User: What surface does this minibinder cover on its target, the bacterial flagellar protein FliJ?

Target: MLGANNGSKMYTFKLQAVLDHRQFIEDQLNKDFAEINQRIMTIKKQMDQLRRKEMETIRALKNEQSLGISSDQVIVYHAYLRQLGDRLANQAKTLVNVENEACEKRDALLDAVKRRKILEKLKAQGIDRYNRAILEDEMKFIDEIAVNQFARKSLNTNGGRE

Starting binder: SDDDDDDAEISRIWVLLVDILGDNYGPDDPYIAEFSDIIEGYDDEDDEEVASRLRDLFAGAPDSDEVDDLIDRLIRLKR

Structure prediction before any mutation:
Amino acid sequence: MLGANNGSKMYTFKLQAVLDHRQFIEDQLNKDFAEINQRIMTIKKQMDQLRRKEMETIRALKNEQSLGISSDQVIVYHAYLRQLGDRLANQAKTLVNVENEACEKRDALLDAVKRRKILEKLKAQGIDRYNRAILEDEMKFIDEIAVNQFARKSLNTNGGRE
Amino acid sequence: SDDDDDDAEISRIWVLLVDILGDNYGPDDPYIAEFSDIIEGYDDEDDEEVASRLRDLFAGAPDSDEVDDLIDRLIRLKR
Repeated sequence: MLGANNGSKMYTFKLQAVLDHRQFIEDQLNKDFAEINQRIMTIKKQMDQLRRKEMETIRALKNEQSLGISSDQVIVYHAYLRQLGDRLANQAKTLVNVENEACEKRDALLDAVKRRKILEKLKAQGIDRYNRAILEDEMKFIDEIAVNQFARKSLNTNGGRE
Repeated sequence: SDDDDDDAEISRIWVLLVDILGDNYGPDDPYIAEFSDIIEGYDDEDDEEVASRLRDLFAGAPDSDEVDDLIDRLIRLKR
């Protein structure tokens, strides 16, 4: 392992601009996906509100019938219940369409993640190659110093025998 | 000027080659490591050696004519 000021700080990735652009694309797709999921949650919340209003209206009608409700009033209650049902059906259709769009955005995001990861792998391997080359050069220099010192000592000793 | 335009075109060619690589291989495929070695040695290596290694790398790709054109353009701009 290299020290705190290792070669990774000095390594320049040839395709860094491409990696930065792909990170930007991925970030935009993440934002798009988050926005459409929030829209799905909003639609579901509105549908839950309509369902609660439907139950409240049913309870109100049951209570009024026990107190002696006119046929005109029953008609009004049933007209409102039909309106709530129509609004629920419309929201259900919208939800399906938005969920399909969310699937498309999810697939685009997954592809962007793959594209970025390939470049990150290329960069990581370049850093690793660079670091190994620096270490190899340091070891070669150290070995050259040791060999030169040993050769001088051996020549002086062997030269005394001759 | 002209050198800046060449650098931009070289970058676009690398993007296209990386996209073809990604269409055919995943991030952990050993071909990714070979492509990395070619990129890192590009400036120092002989033009014909770079072209040969790239052609070998993409030999199984379905778009070999497109790849050959990209490699030829890359080598022309390298000079």

Expert: It covers two stretches of FliJ, from Tyr11 to Arg22 and from Lys114 to Arg129. There the target's hydrophobic Leu15, Val18, Ile118 and Leu122 lie among lysines and arginines, facing two binder helices and the loop between them. All structures and outcomes here are computed, not measured.

User: How does the binder fare with Ala8 to Leu and Ser11 to Gln?

Expert: Predicted binding is much stronger, and this mutant becomes the best design so far. Neither first-helix position had a lasting contact with FliJ, and Leu8 still has none. Gln11, longer than serine, reaches the target's Leu15 and Val18 and hydrogen-bonds to its Lys14 backbone. That reach may explain the gain, though the mutations are not tested separately.

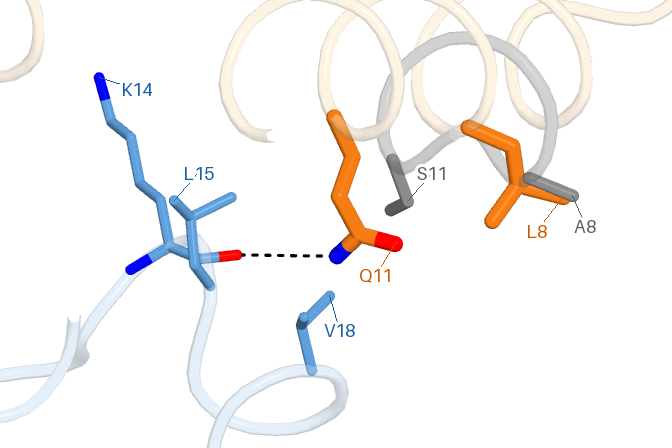
Binder Ser11 to Gln and Ala8 to Leu, with old side chains gray, new ones orange, and the target's Lys14, Leu15 and Val18 blue. Throughout, dashed lines are the polar contacts of just the one model drawn; the text counts only contacts that most of the models share.

User: Building on that, what about Ile10 to Ala and Ile32 to Ala?

Expert: The modelled interface deteriorates, so both are dropped. Position 10 has no stable hold on FliJ either way. In the second helix, Ile32 rested against the target's Lys121 and Leu122, which alanine only grazes, suggesting that bulk matters there.

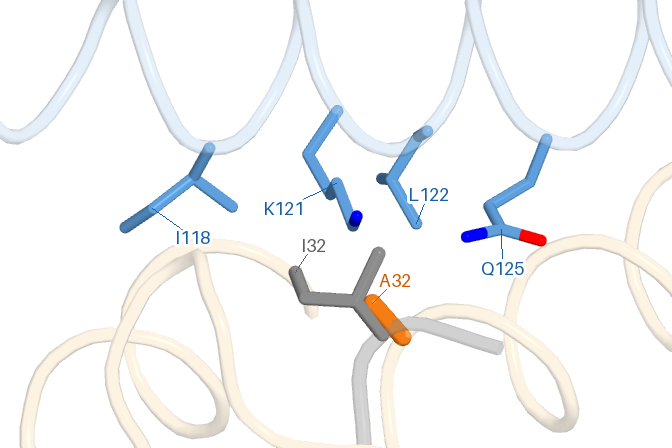
Binder Ile32 to Ala, with the target's Ile118, Lys121, Leu122 and Gln125.

User: And Asp23 to Asn with Glu40 to Lys?

Expert: This mutant is far less likely to bind, by the model, and cannot be placed reliably. Asp23 had a salt bridge to the target's Arg115, while Glu40 met its Tyr11 and Arg129. Losing two acids and adding a positive charge probably suits this basic surface poorly.

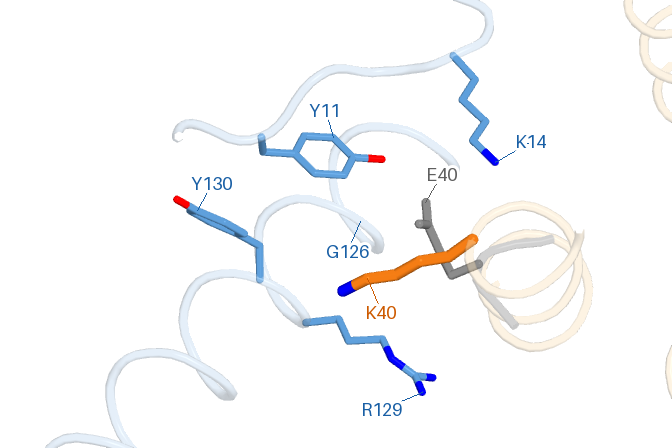
Binder Glu40 to Lys, with the target's Tyr11, Lys14 and Arg129.

User: What happens with Asp23 to Glu and Ile32 to Asn?

Expert: Predicted binding is much weaker. Glu23 preserves the salt bridge to the target's Arg115, but polar Asn32 only skims the Lys121 and Leu122 that isoleucine covered. Lost hydrophobic contact is again plausible, though the longer acid may also cost something.

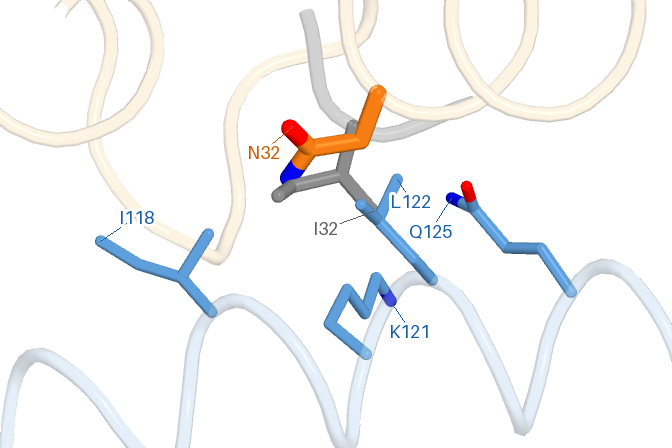
Binder Ile32 to Asn, with the target's Lys121, Leu122 and Gln125.

User: How about Asp28 to Leu and Ser36 to Thr?

Expert: The pair is computed to be unfavorable. In the loop, Leu28 trades a salt bridge with the target's Lys121 for contact with its Ile118, and the binder's Asp29 takes over the bridge. Thr36 touches the target's Gln125 and Arg129 but lacks serine's hydrogen bond to that arginine. Either change could be responsible.

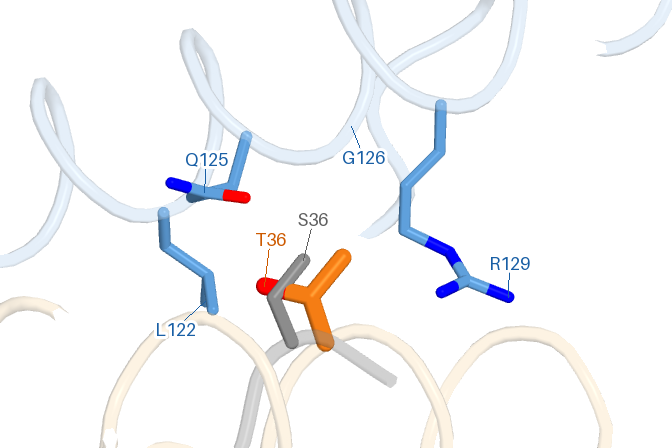
Binder Ser36 to Thr, with the target's Leu122, Gln125 and Arg129.

User: What do Asp23 to Lys and Ile39 to Val do?

Expert: They are predicted to weaken binding sharply. Lys23 loses the salt bridge to the target's Arg115 and brings a positive charge near its Lys114, which may repel it. The smaller Val39 retains a backbone hydrogen bond to the target's Lys14 but no longer nestles against it.

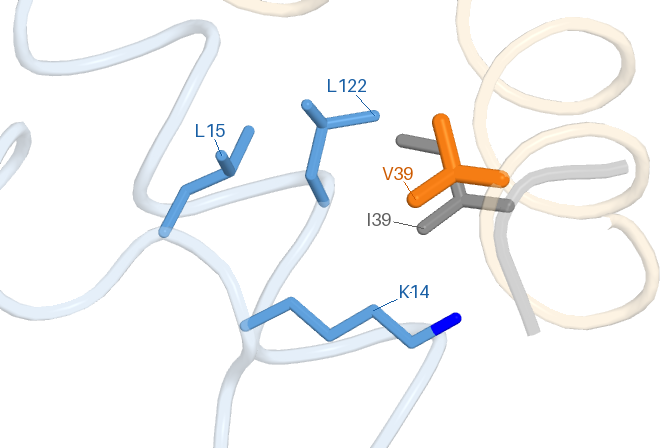
Binder Ile39 to Val, with the target's Lys14, Leu15 and Leu122.

User: Suppose we make Tyr31 to Val and Phe35 to Ile?

Expert: The modelled interface deteriorates greatly. Tyr31 only brushed the target's Ile118, and valine loses even that. Phe35 lay against the target's Leu122, which isoleucine hardly reaches. Removing both rings may also disturb how the binder's own helices fit together.

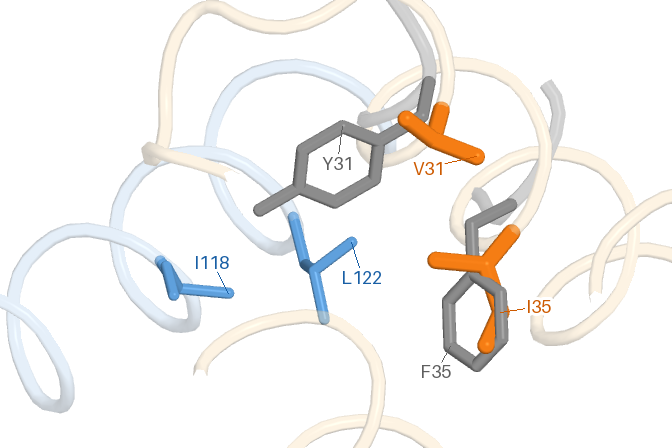
Binder Phe35 to Ile and Tyr31 to Val, with the target's Ile118 and Leu122.

User: And Asp19 to Leu with Asp37 to Lys?

Expert: Binding is far less likely, by the model, which finds no dependable arrangement. Asp19 formed salt bridges with the target's Arg22 and Arg115, and Asp37 with its Arg129. Neither replacement can pair with arginine that way, a likely cause.

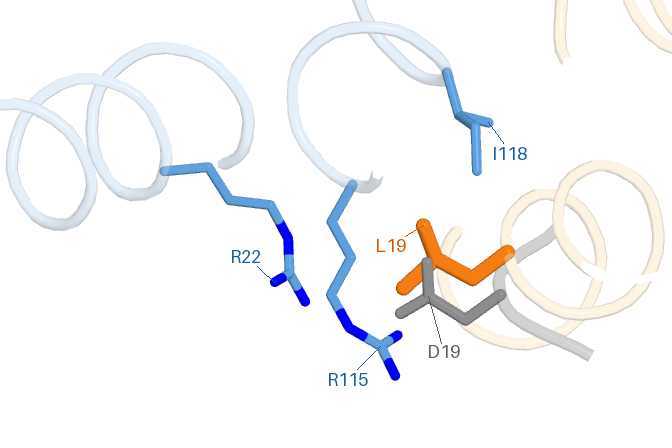
Binder Asp19 to Leu, with the target's Arg22, Arg115 and Ile118.

User: What comes of Pro27 to Leu and Glu40 to Asp?

Expert: Predicted binding is stronger, so both join Leu8 and Gln11 in the best design so far. The loop's proline made only glancing contact, whereas Leu27 leans on the target's Lys117 and Ile118. Asp40 keeps the hydrogen bond to the target's Tyr11, adding a salt bridge to its Arg129 and a backbone hydrogen bond with its Lys14. Both the added hydrophobic cover and the shorter acid may help.

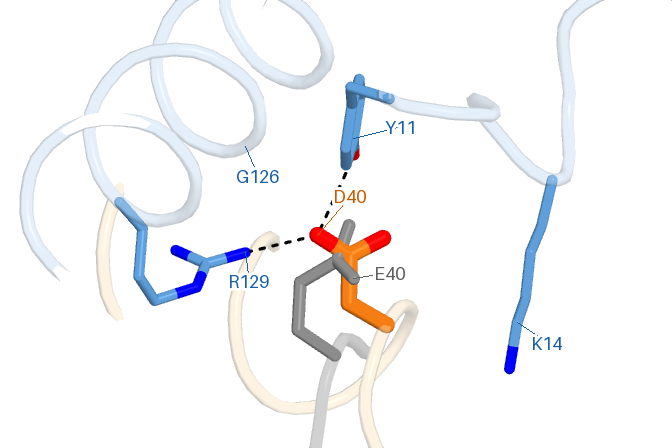
Binder Glu40 to Asp, with the target's Tyr11, Lys14 and Arg129.

User: From there, what about Trp14 to Val and Ile39 to Asp?

Expert: Predicted binding is about the same, and neither is kept. Val14 largely gives up tryptophan's contact with the target's Leu15, and Asp39 loses isoleucine's faint contacts. The binder's Gln11 and Val15 now meet that leucine, perhaps compensating.

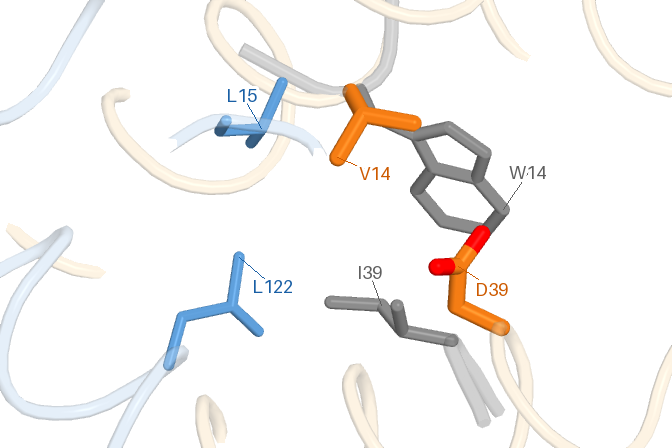
Binder Ile39 to Asp and Trp14 to Val, with the old binder laid onto the new pose beside the target's Leu15 and Leu122.

User: How do Asp37 to Glu and Ile39 to Leu fare?

Expert: They are computed to be favorable, and both enter the best design so far. Glu37 stays against the target's Arg129, though without aspartate's salt bridge. Where isoleucine made only light contact, Leu39 settles against the target's Leu15 and forms a backbone hydrogen bond with its Lys14. Leucine's shape may fit better, but its share of the gain is not isolated.

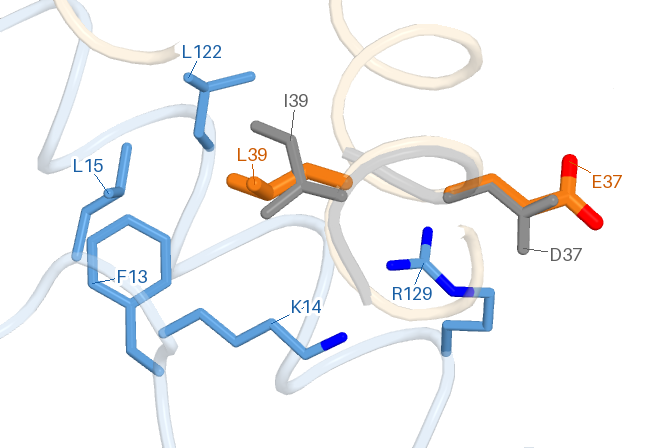
Binder Ile39 to Leu and Asp37 to Glu, with the target's Lys14, Leu15 and Arg129.

User: What about Gln11 to Trp with Phe35 to Ile?

Expert: This mutant is predicted to bind much more weakly. The binder shifts, with bulky Trp11 meeting the target's Leu15 instead of its Val18, and Ile35 losing hold of its Leu122. Both mutants carrying Ile35 fare poorly, which suggests the phenylalanine ring matters.

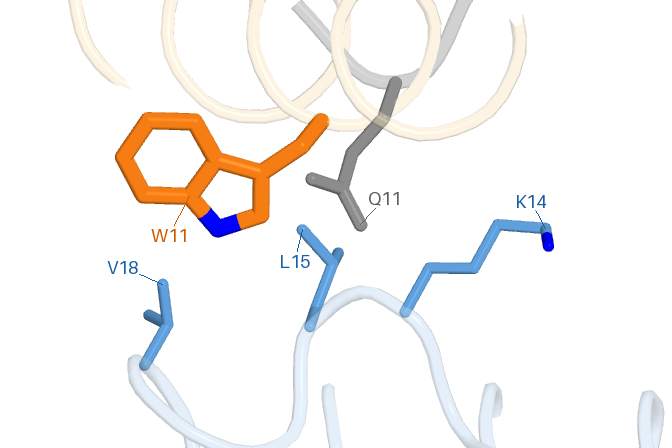
Binder Gln11 to Trp, with the old binder laid onto the new pose beside the target's Lys14, Leu15 and Val18.

User: And Val18 to Met with Tyr42 to Arg?

Expert: The modelled interface deteriorates. The binder's Val18 fitted against the target's Ile118, Leu119 and Leu122, and the longer methionine misses Leu122. Arg42 loses tyrosine's slight contact with the target's Lys14, and the binder's Asp43 loses its salt bridge there. Poorer fit or the added positive charge could explain it.

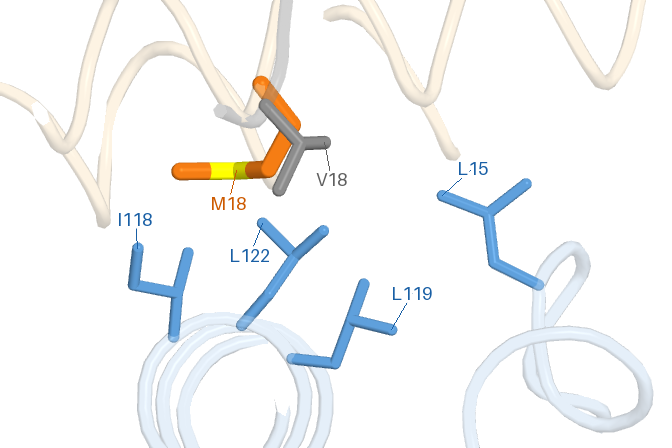
Binder Val18 to Met, with the target's Ile118, Leu119 and Leu122.

User: What is the effect of Leu21 to Ile and Gly22 to Leu?

Expert: Predicted binding is essentially unchanged, so they are left out. Both positions had marginal contacts. Now Ile21 rests on the target's Ile118, and Leu22 on its Lys114, Arg115 and Ile118. However, the binder's Asp23 and Asp28 lose salt bridges, only partly replaced through its Asp29, which may offset the gain in contact.

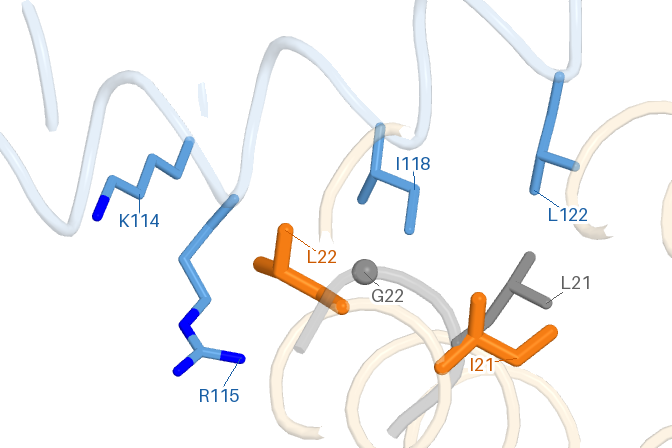
Binder Gly22 to Leu and Leu21 to Ile, with the target's Lys114, Arg115 and Ile118.

User: How about Leu39 to Phe and Asp43 to Thr?

Expert: The mutant is about as likely to bind, by the model, and is not adopted. Phe39 spreads beyond the target's Leu15 to its Phe13, Lys14 and Leu122, while Thr43 forfeits the salt bridge to that lysine. The effects may cancel.

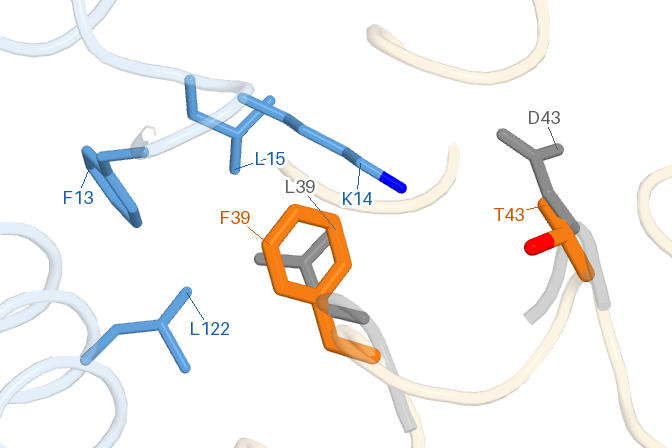
Binder Leu39 to Phe and Asp43 to Thr, with the target's Phe13, Lys14, Leu15 and Leu122.

User: What happens with Trp14 to Arg and Asp19 to Glu?

Expert: They are computed to be highly unfavorable, leaving the binder's placement uncertain. Arginine puts a charge where tryptophan covered the target's Leu15. Glutamate remains acidic but may be too long to reproduce aspartate's salt bridges with the target's Arg22 and Arg115. Their effects cannot be separated.

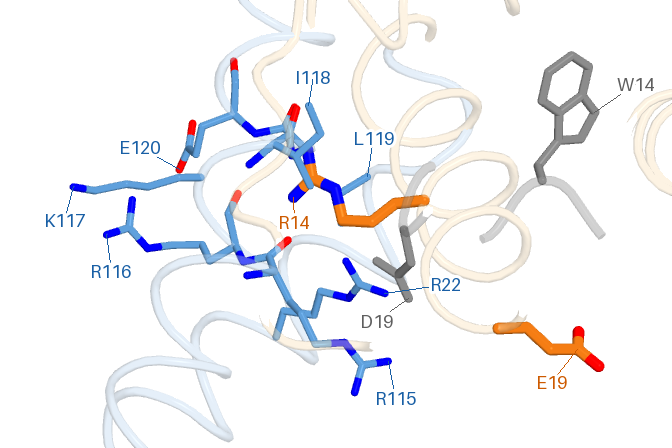
Binder Asp19 to Glu and Trp14 to Arg, with the mutant laid onto the earlier design's pose near the target's Arg22, Arg115 and Ile118.

User: And Val18 to Trp with Leu39 to Gln?

Expert: Predicted binding is far weaker, with no trustworthy structure of the complex. Tryptophan may be too large for valine's place against the target's Ile118, Leu119 and Leu122. Gln39 replaces a hydrophobic contact with the target's Leu15, but aspartate was tolerated there in another mutant, so crowding at position 18 seems likelier.

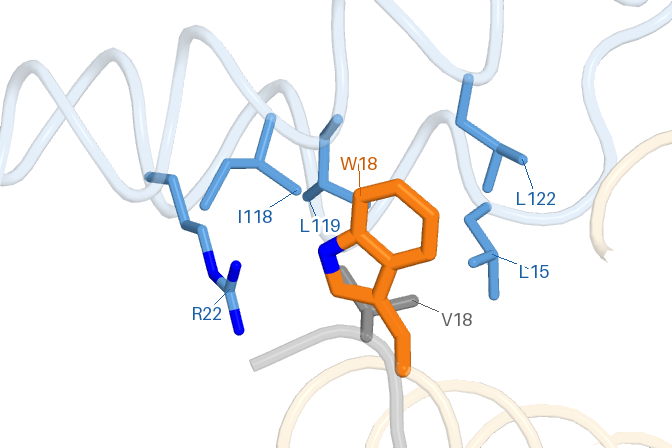
Binder Val18 to Trp, with the target's Ile118, Leu119 and Leu122.

User: Which design is best overall?

Expert: The one carrying Ala8 to Leu, Ser11 to Gln, Pro27 to Leu, Asp37 to Glu, Ile39 to Leu and Glu40 to Asp. Its predicted binding is much stronger than the starting binder's, and its interface is modelled with confidence.

Final binder: SDDDDDDLEIQRIWVLLVDILGDNYGLDDPYIAEFSEILDGYDDEDDEEVASRLRDLFAGAPDSDEVDDLIDRLIRLKR

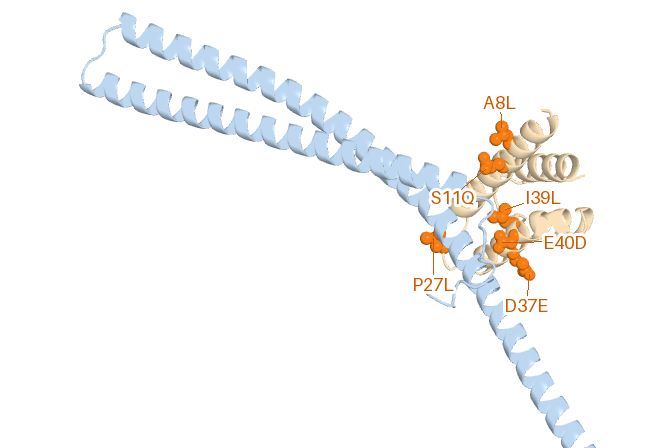
The final complex, with FliJ pale blue, the binder pale orange and side chains that differ from the start as orange spheres.

User: So what does FliJ want from a binder?

Expert: The predictions favor a closely fitting hydrophobic center ringed by acids, though paired mutations make each position's role an inference. Around the target's Ile118 and Leu122, they favor a compact binder Val18, an aromatic Phe35 and a bulky Ile32, with Leu27 extending the cover. On the other stretch, the binder's Gln11 reaches the target's Val18, and its Leu39 meets the target's Leu15. Positions 14 and 39 allow some variation.

At the rim, the model prefers binder Asp19 facing the target's Arg22 and Arg115, Asp23 near its Lys114 and Arg115, and Asp40 between its Tyr11 and Arg129. The binder's Asp28 and Asp43 pair with target lysines, and its small Ser36 supplies hydrogen bonds.

The predictions argue against adding positive charge, removing the acids at binder positions 19, 23 and 40, enlarging position 18, placing small or polar residues at 32, and losing the ring at 35. Extra hydrophobic contact that comes with lost salt bridges brings no predicted gain.